Student: The target is the bacterial small ribosomal subunit protein bS6.

Target sequence: MQRMRFYEVTFIVDDQIGEESIKAEVKKIEDFIGNNGGKVEKTGSLGTRRFAYPIKKREHGYYSFIQFWADPPLLPSLESSLRLDEAILRYLIVAAPKKHSEEQNREESPETSEER

Starting binder: QLSDEEFLKIYIKIFENALKEYREKYGGNKESSKDYLMRVYFDLIASAPEGQMKIVYRAYQEVLEAIQ

Predicted starting complex, target first:
């Protein structure tokens, strides 16, 4: 299989583990992707945010996302890794549109060319 | 028991209402509206049942693509 697909993982880290451990959790996910033949495109965060309802008696957590390229078989192993990580309160892996990663890099939108 | 399509419509309404309230309160532009919608998306992922998280994503993408 020579084609990688574009994905996004959204996840919430238990912020009670502290800032250094939070950074380590994000890096762990990035390294997992890179060490298993994927390629991280972008990592971002919304920082610590308050939940509308408690999760595992937490009132807030650290929100982050990673956009990456991977062969589809990487996903079950990534999901297993996230499921077993007690510091990860929630996660979601989705196939993402490539245009999501393009907004900062290129502005060749058809709508711009249709301006009247 | 609601179907997936019925939940999708509910989540779309939630995103649309959140965006409307944001714009009424802060006047936001296209870029700030997209940033706010992403924050709402993360909050819903935190609170939604696990079986509904992909429906939340679908709703988010539909409303995101519609932002003017």
């Amino acid at each position: 299989m020579q084609r990688m697909r574009f994905y996004e993982v959204t996840f919430i880290v238990d912020d009670q583990i502290g800032e250094e451990s939070i950074k380590a959790e994000v890096k762990k996910i990035e390294d997992f992707i890179g060490n298993n033949g994927g390629k991280v495109e972008k990592t971002g965060s919304l920082g610590t945010r308050r939940f509308a309802y408690p999760i595992k008696k937490r009132e807030h957590g650290y929100y982050s996302f990673i956009q990456f390229w991977a062969d589809p078989p990487l996903l079950p192993s990534l999901e297993s890794s996230l499921r077993l990580d007690e510091a990860i309160l929630r996660y979601l892996i989705v196939a993402a549109p490539k245009k999501h990663s393009e907004e900062q890099n290129r502005e060749e939108s058809p709508e711009t060319s249709e301006e009247r | 028991q609601l179907s997936d399509e019925e939940f999708l419509k509910i989540y779309i309404k939630i995103f649309e209402n959140a965006l409307k309230e944001y714009r009424e309160k802060y006047g936001g532009n296209k870029e700030s509206s997209k940033d706010y919608l992403m924050r709402v998306y993360f909050d819903l992922i935190a609170s939604a049942p696990e079986g509904q998280m992909k429906i939340v994503y679908r709703a988010y993408q539909e409303v995101l693509e519609a932002i003017q």

All structures and binding outcomes here come from computation, not measurement. What does the binder mutation M53V do in the first round?

Tutor: Predicted binding is much weaker. Met53, on binder helix 3, rests against the target's Arg90 and Leu92, whereas the valine variant cannot be placed reliably. A short, branched side chain probably lacks the reach.

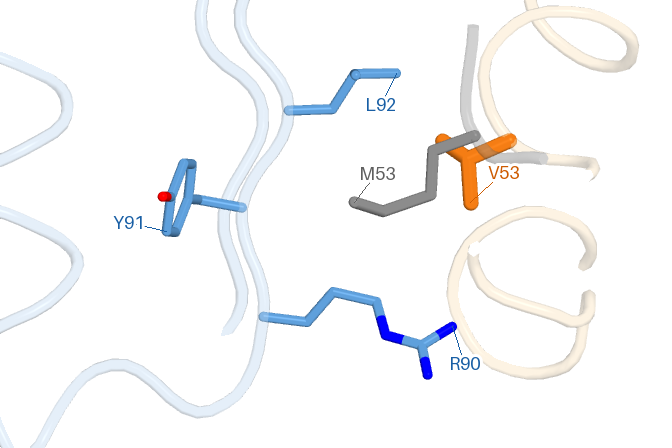
M53V, with the old side chain gray, the new one orange, and target Arg90, Tyr91 and Leu92 blue. Dashes in these pictures mark polar contacts in a single prediction; the text follows the consensus of the predictions, so the two can differ.

Student: What about Y57V instead, on the same helix?

Tutor: Predicted affinity decreases sharply. Tyr57 lies against target Val94, and with valine no dependable complex emerges. The large ring may supply coverage that valine cannot.

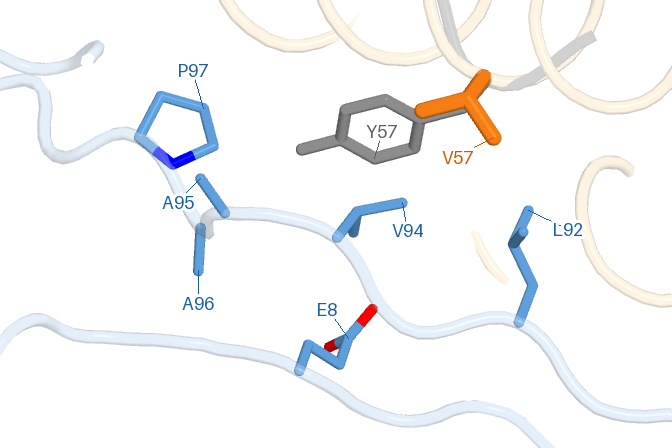
Y57V with target Leu92, Val94 and Ala95.

Student: And Y60A together with Q61P?

Tutor: The pair is predicted to diminish binding greatly. Tyr60 has no consistent partner on the target and Gln61 only grazes its Pro97, yet the variant's placement becomes uncertain. Proline may disrupt helix 3, though neither mutation is tested alone.

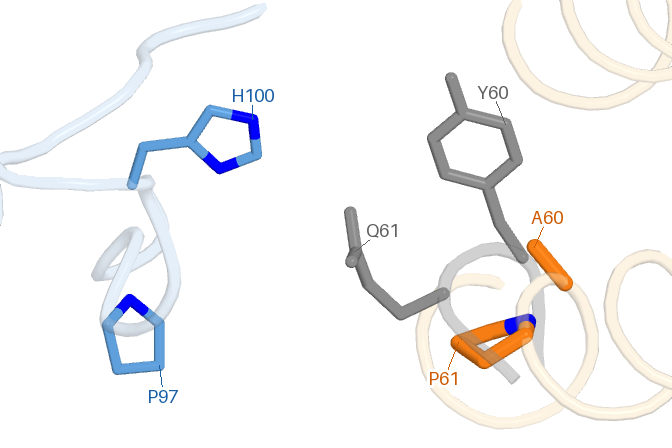
Y60A and Q61P with target Pro97 and His100.

Student: How does helix 2 take M38R with R39K?

Tutor: Predicted binding is stronger, and this variant replaces the starting design as the incumbent. Met38 touched target Leu46, while Arg38 forms a salt bridge with target Glu8 and leans on Phe65. Arg39 lay against the target's Leu46 and Arg49, bringing two positive charges close. Lys39 still touches Arg49 without that close approach. Both changes plausibly improve the charge match, but their effects cannot be separated.

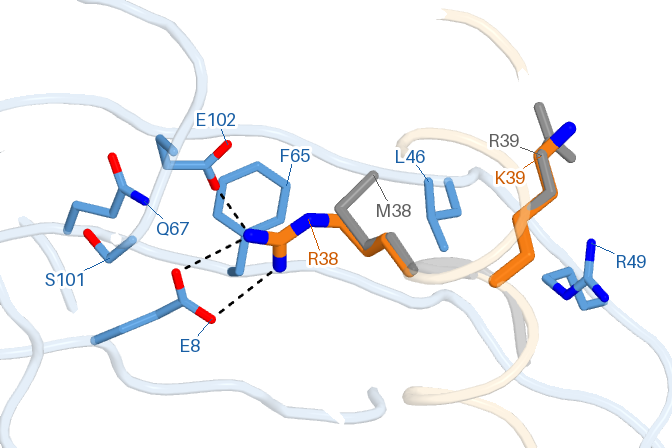
M38R and R39K with target Glu8, Leu46, Arg49 and Phe65.

Student: On that incumbent, what comes of K39I and Y57Q?

Tutor: Predicted affinity decreases steeply, so neither is kept. In the incumbent, Lys39 meets target Arg49 and Tyr57 covers target Val94, but the double mutant has no trustworthy position on the target. Losing the Tyr57 ring is a likely cause, given Y57V, although isoleucine at 39 may contribute.

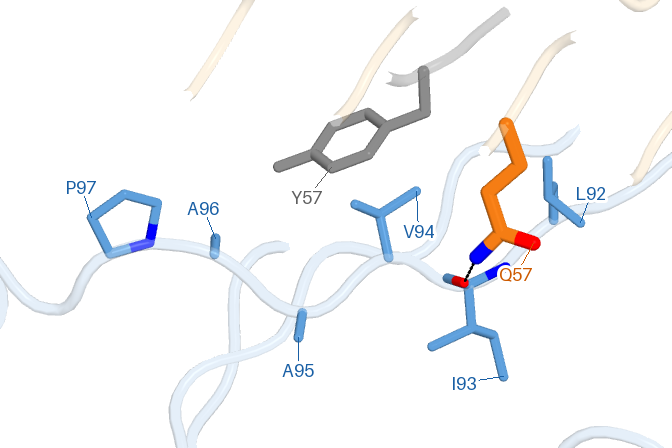
Y57Q with target Leu92, Val94 and Ala95.

Student: What happens with F42M?

Tutor: Predicted affinity increases greatly, so Met42 joins the incumbent. Both side chains reach from helix 2 to the target's Thr10, Leu46, Tyr63, Ser64 and Phe65, so the contacts alone do not explain the gain. Flexible methionine may fit this sheet surface better than a rigid ring.

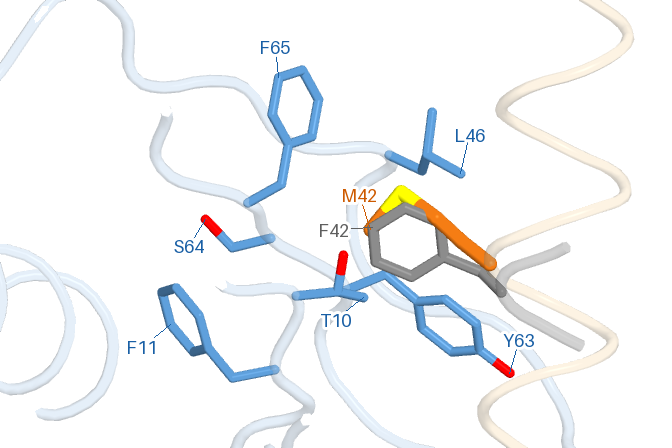
F42M with target Thr10, Leu46, Tyr63, Ser64 and Phe65.

Student: Back on helix 3, how does Y60W fare?

Tutor: It is predicted to boost binding and is carried forward. Tyr60 made no lasting contact with the target, while Trp60 just brushes target Glu8. So light a touch is a thin explanation. The larger ring may fill space at the interface edge or steady the binder's own helices.

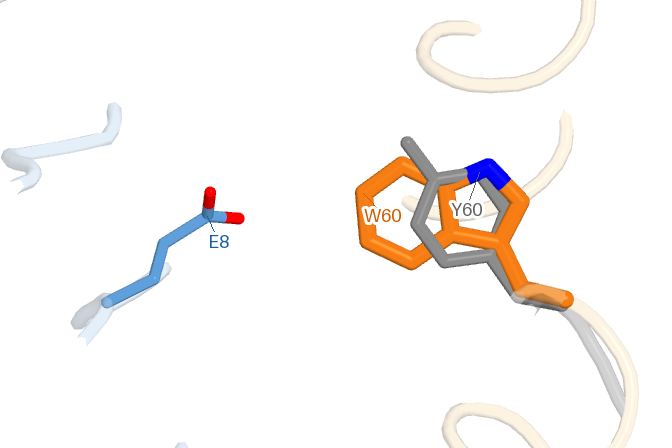
Y60W with target Glu8.

Student: What does S47D do at the end of helix 2?

Tutor: Predicted binding is weaker, and serine stays. Ser47 sits against Tyr53 in a target loop. Asp47 instead touches the neighbouring Ala52 and hydrogen bonds to its backbone. The new bond apparently does not repay the lost Tyr53 contact, or perhaps the cost of drawing a charged group away from water.

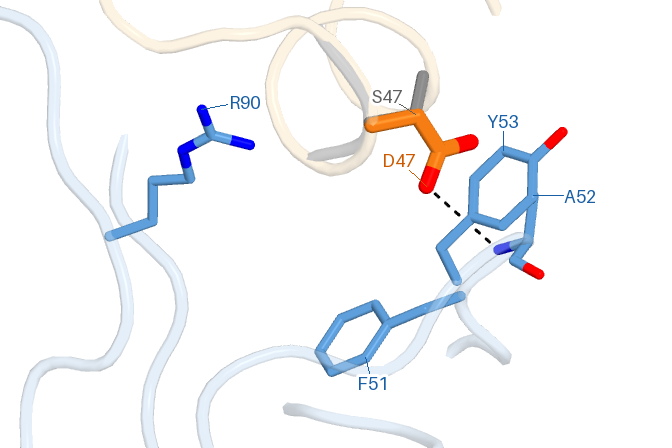
S47D with target Ala52 and Tyr53.

Student: Suppose A46W and S47V come together?

Tutor: Together they are predicted to diminish binding markedly. Ala46, on helix 2, nestles against the target's Phe51 and Tyr63, and its backbone hydrogen bonds to Arg90. Trp46 keeps Phe51 and that bond, reaches target Ile12, Ile55, Leu89 and Arg90, and bonds to the backbone of Tyr53, but it loses Tyr63. Val47 only skims Tyr53 and Arg90, and binder Met42 loses target Phe65. The bulky ring may shift the helix off its seat, though either mutation could be responsible.

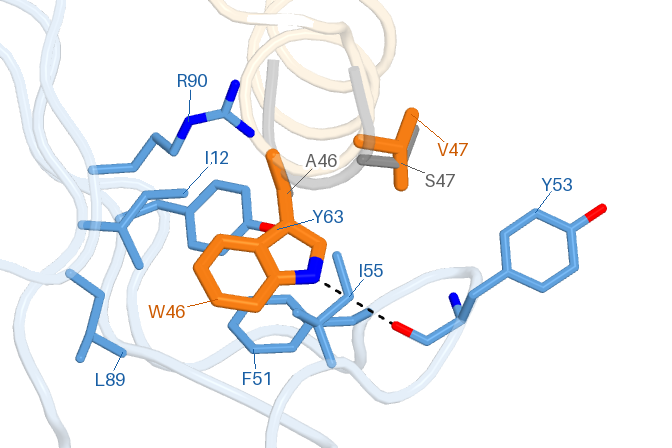
A46W and S47V with target Ile12, Phe51, Tyr53, Ile55, Tyr63 and Arg90.

Student: What is the result of D43M?

Tutor: Predicted binding is essentially unchanged, so the incumbent stands. Asp43, on helix 2, forms a salt bridge with target Arg49. Met43 gives that up for faint contact with the target's Leu46 and Tyr63. A little nonpolar contact and methionine's liking for helices may offset the lost charge pair.

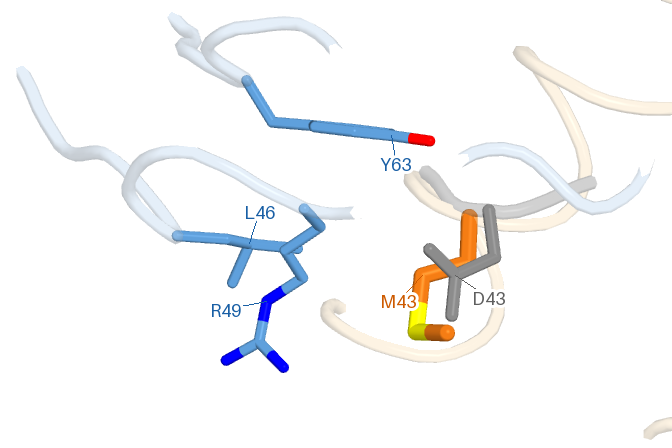
D43M with target Leu46, Arg49 and Tyr63.

Student: And D43N at the same position?

Tutor: Here predicted affinity decreases. The salt bridge to target Arg49 becomes a hydrogen bond from a neutral amide. Asparagine keeps roughly the shape of aspartate but drops its charge, presumably without the compensation that methionine offers.

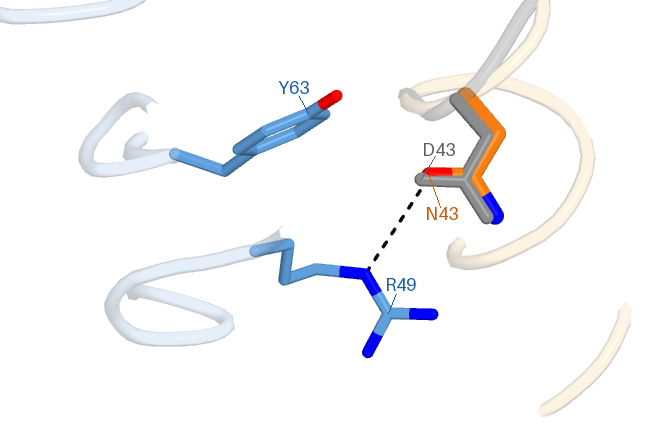
D43N with target Arg49 and Tyr63.

Student: How does the round with S47G turn out?

Tutor: It yields weaker predicted binding. Without the serine side chain, the contact with target Tyr53 disappears, leaving only a glancing touch on target Arg90. Glycine may also loosen the helix end. All three replacements of Ser47 reduce or lose the Tyr53 contact, which suggests that it matters.

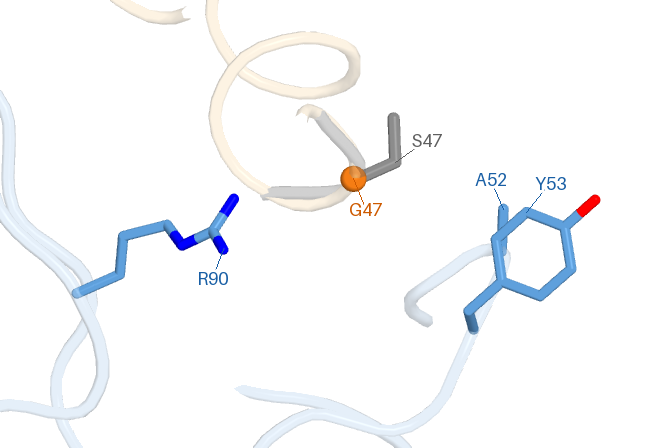
S47G with target Ala52, Tyr53 and Arg90.

Student: What about E50M, at the start of helix 3?

Tutor: That mutation is predicted to diminish binding. Glu50 and Met50 both make only marginal contact with target Arg90, so the contacts do not account for the difference. Glutamate's negative charge may attract the arginine even without a salt bridge.

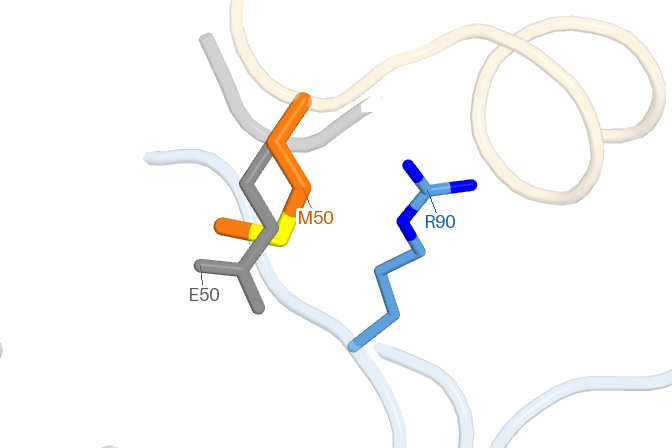
E50M with target Arg90.

Student: What does A46E do?

Tutor: Predicted binding is far weaker. Glu46 retains alanine's contacts with target Phe51 and Tyr63 and its backbone bond to Arg90. It adds target Ile12 and Ile55 and a hydrogen bond to the backbone of Ala52. These surroundings are largely nonpolar, so burying a larger, charged side chain probably costs more than the added contacts return.

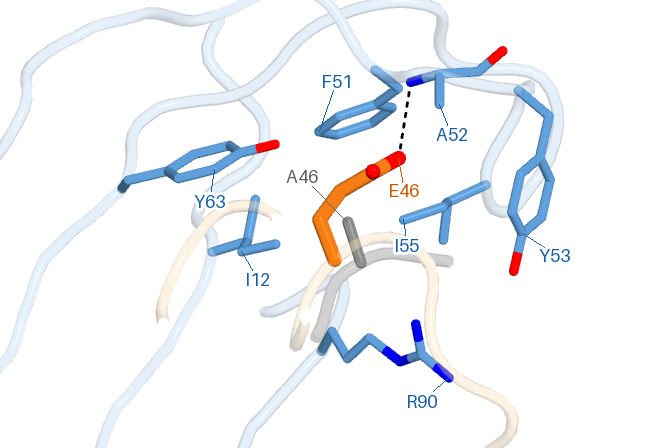
A46E with target Ile12, Phe51, Ala52, Ile55, Tyr63 and Arg90.

Student: And K39W, earlier in helix 2?

Tutor: A large decrease in predicted affinity follows. In the current incumbent, Lys39 lies against target Leu46. Trp39 touches both Leu46 and Arg49, but binder Met42 loses target Phe65, as it did in the round with A46W and S47V. Extra bulk here may likewise lever the helix away from the sheet.

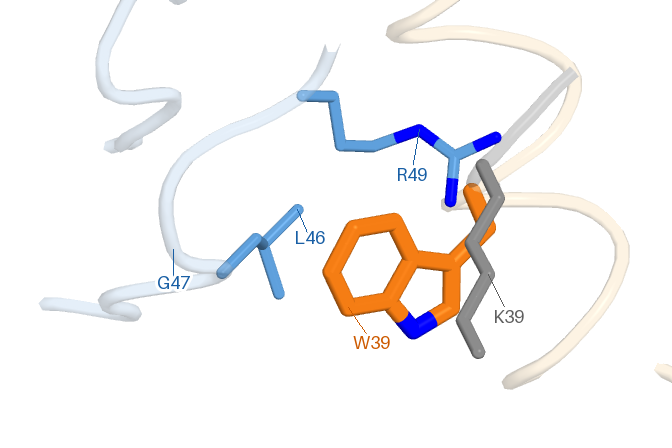
K39W with target Leu46, Gly47 and Arg49.

Student: How does the loop between helices 2 and 3 respond to P49E?

Tutor: Predicted binding becomes weaker. Pro49 lightly touches target Arg90, whereas Glu49 finds no stable partner, despite carrying the opposite charge to that arginine. Proline's rigidity may help hold the nearby binder backbone in position to bond with Arg90.

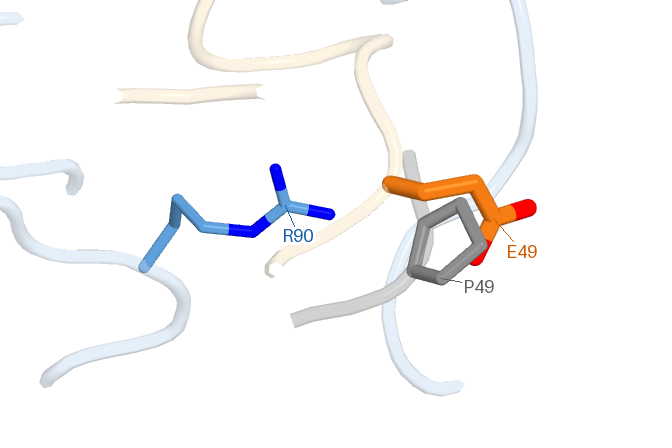
P49E with target Arg90.

Student: What is the effect of Y41F?

Tutor: It is predicted to diminish binding severely. Tyr41, on helix 2, only grazes the target's Glu8, Thr10 and Leu92. Phe41 sits more firmly against Thr10 and Leu92 but no longer reaches Glu8, and binder Met53 loses target Arg90. The two side chains differ only by a hydroxyl, which may help set how the helices sit on the target.

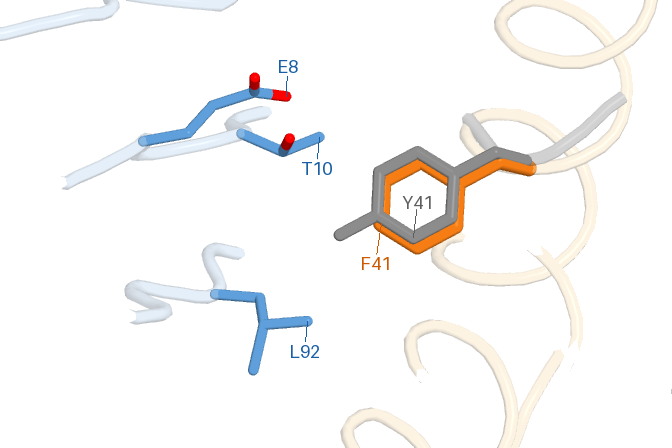
Y41F with target Glu8, Thr10 and Leu92.

Student: What about R38Y combined with A48E?

Tutor: Predicted affinity decreases greatly. Arg38 pairs with target Glu8 and rests on Phe65, while the backbone of Ala48, in the binder loop, bonds to target Arg90. With both mutated, the complex cannot be modelled with confidence. Tyrosine cannot form the salt bridge, and glutamate may disturb the loop, but their shares are unknown.

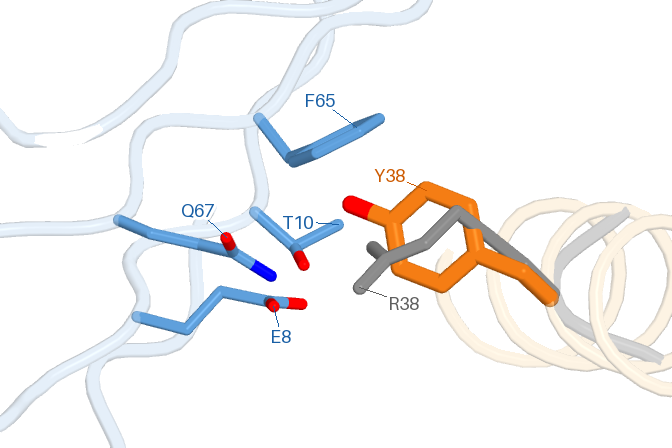
R38Y, laid onto the earlier design's pose, with target Glu8, Thr10, Phe65 and Gln67.

Student: Which design is best overall?

Tutor: The one carrying M38R, R39K, F42M and Y60W. Its predicted binding is far stronger than that of the starting design, and its interface is modelled with confidence.

Final binder: QLSDEEFLKIYIKIFENALKEYREKYGGNKESSKDYLRKVYMDLIASAPEGQMKIVYRAWQEVLEAIQ

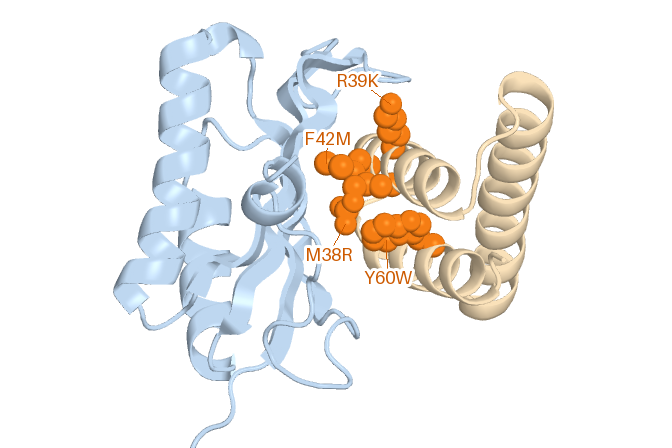
The final complex, with the target pale blue, the binder pale orange, and the side chains that differ from the start as orange spheres.

Student: So what does this target want from a binder?

Tutor: The predictions favor a helix 2 with flexible, nonpolar Met42 on the target's sheet, flanked by matched charges: Arg38 for target Glu8 and Asp43 for target Arg49, although methionine does about as well at 43. They favor small Ala46 against target Phe51 and Tyr63, and Ser47 against Tyr53. The backbones of binder Ile45, Ala46 and Ala48 bond to target Arg90, with Pro49 and Glu50 preferred just after them. On helix 3, long Met53 and Lys54 cover target Leu92, and aromatic Tyr57 covers Val94 and bonds to the backbone of Ala95. Tryptophan is preferred at binder position 60.

The predictions argue against shortening Met53 or Tyr57, removing the hydroxyl of Tyr41, putting tryptophan at 39, or placing a large or charged residue at 46. Added contacts are no guarantee of stronger predicted binding, particularly when they bury a charge or come at the expense of those made by Met42 or Met53.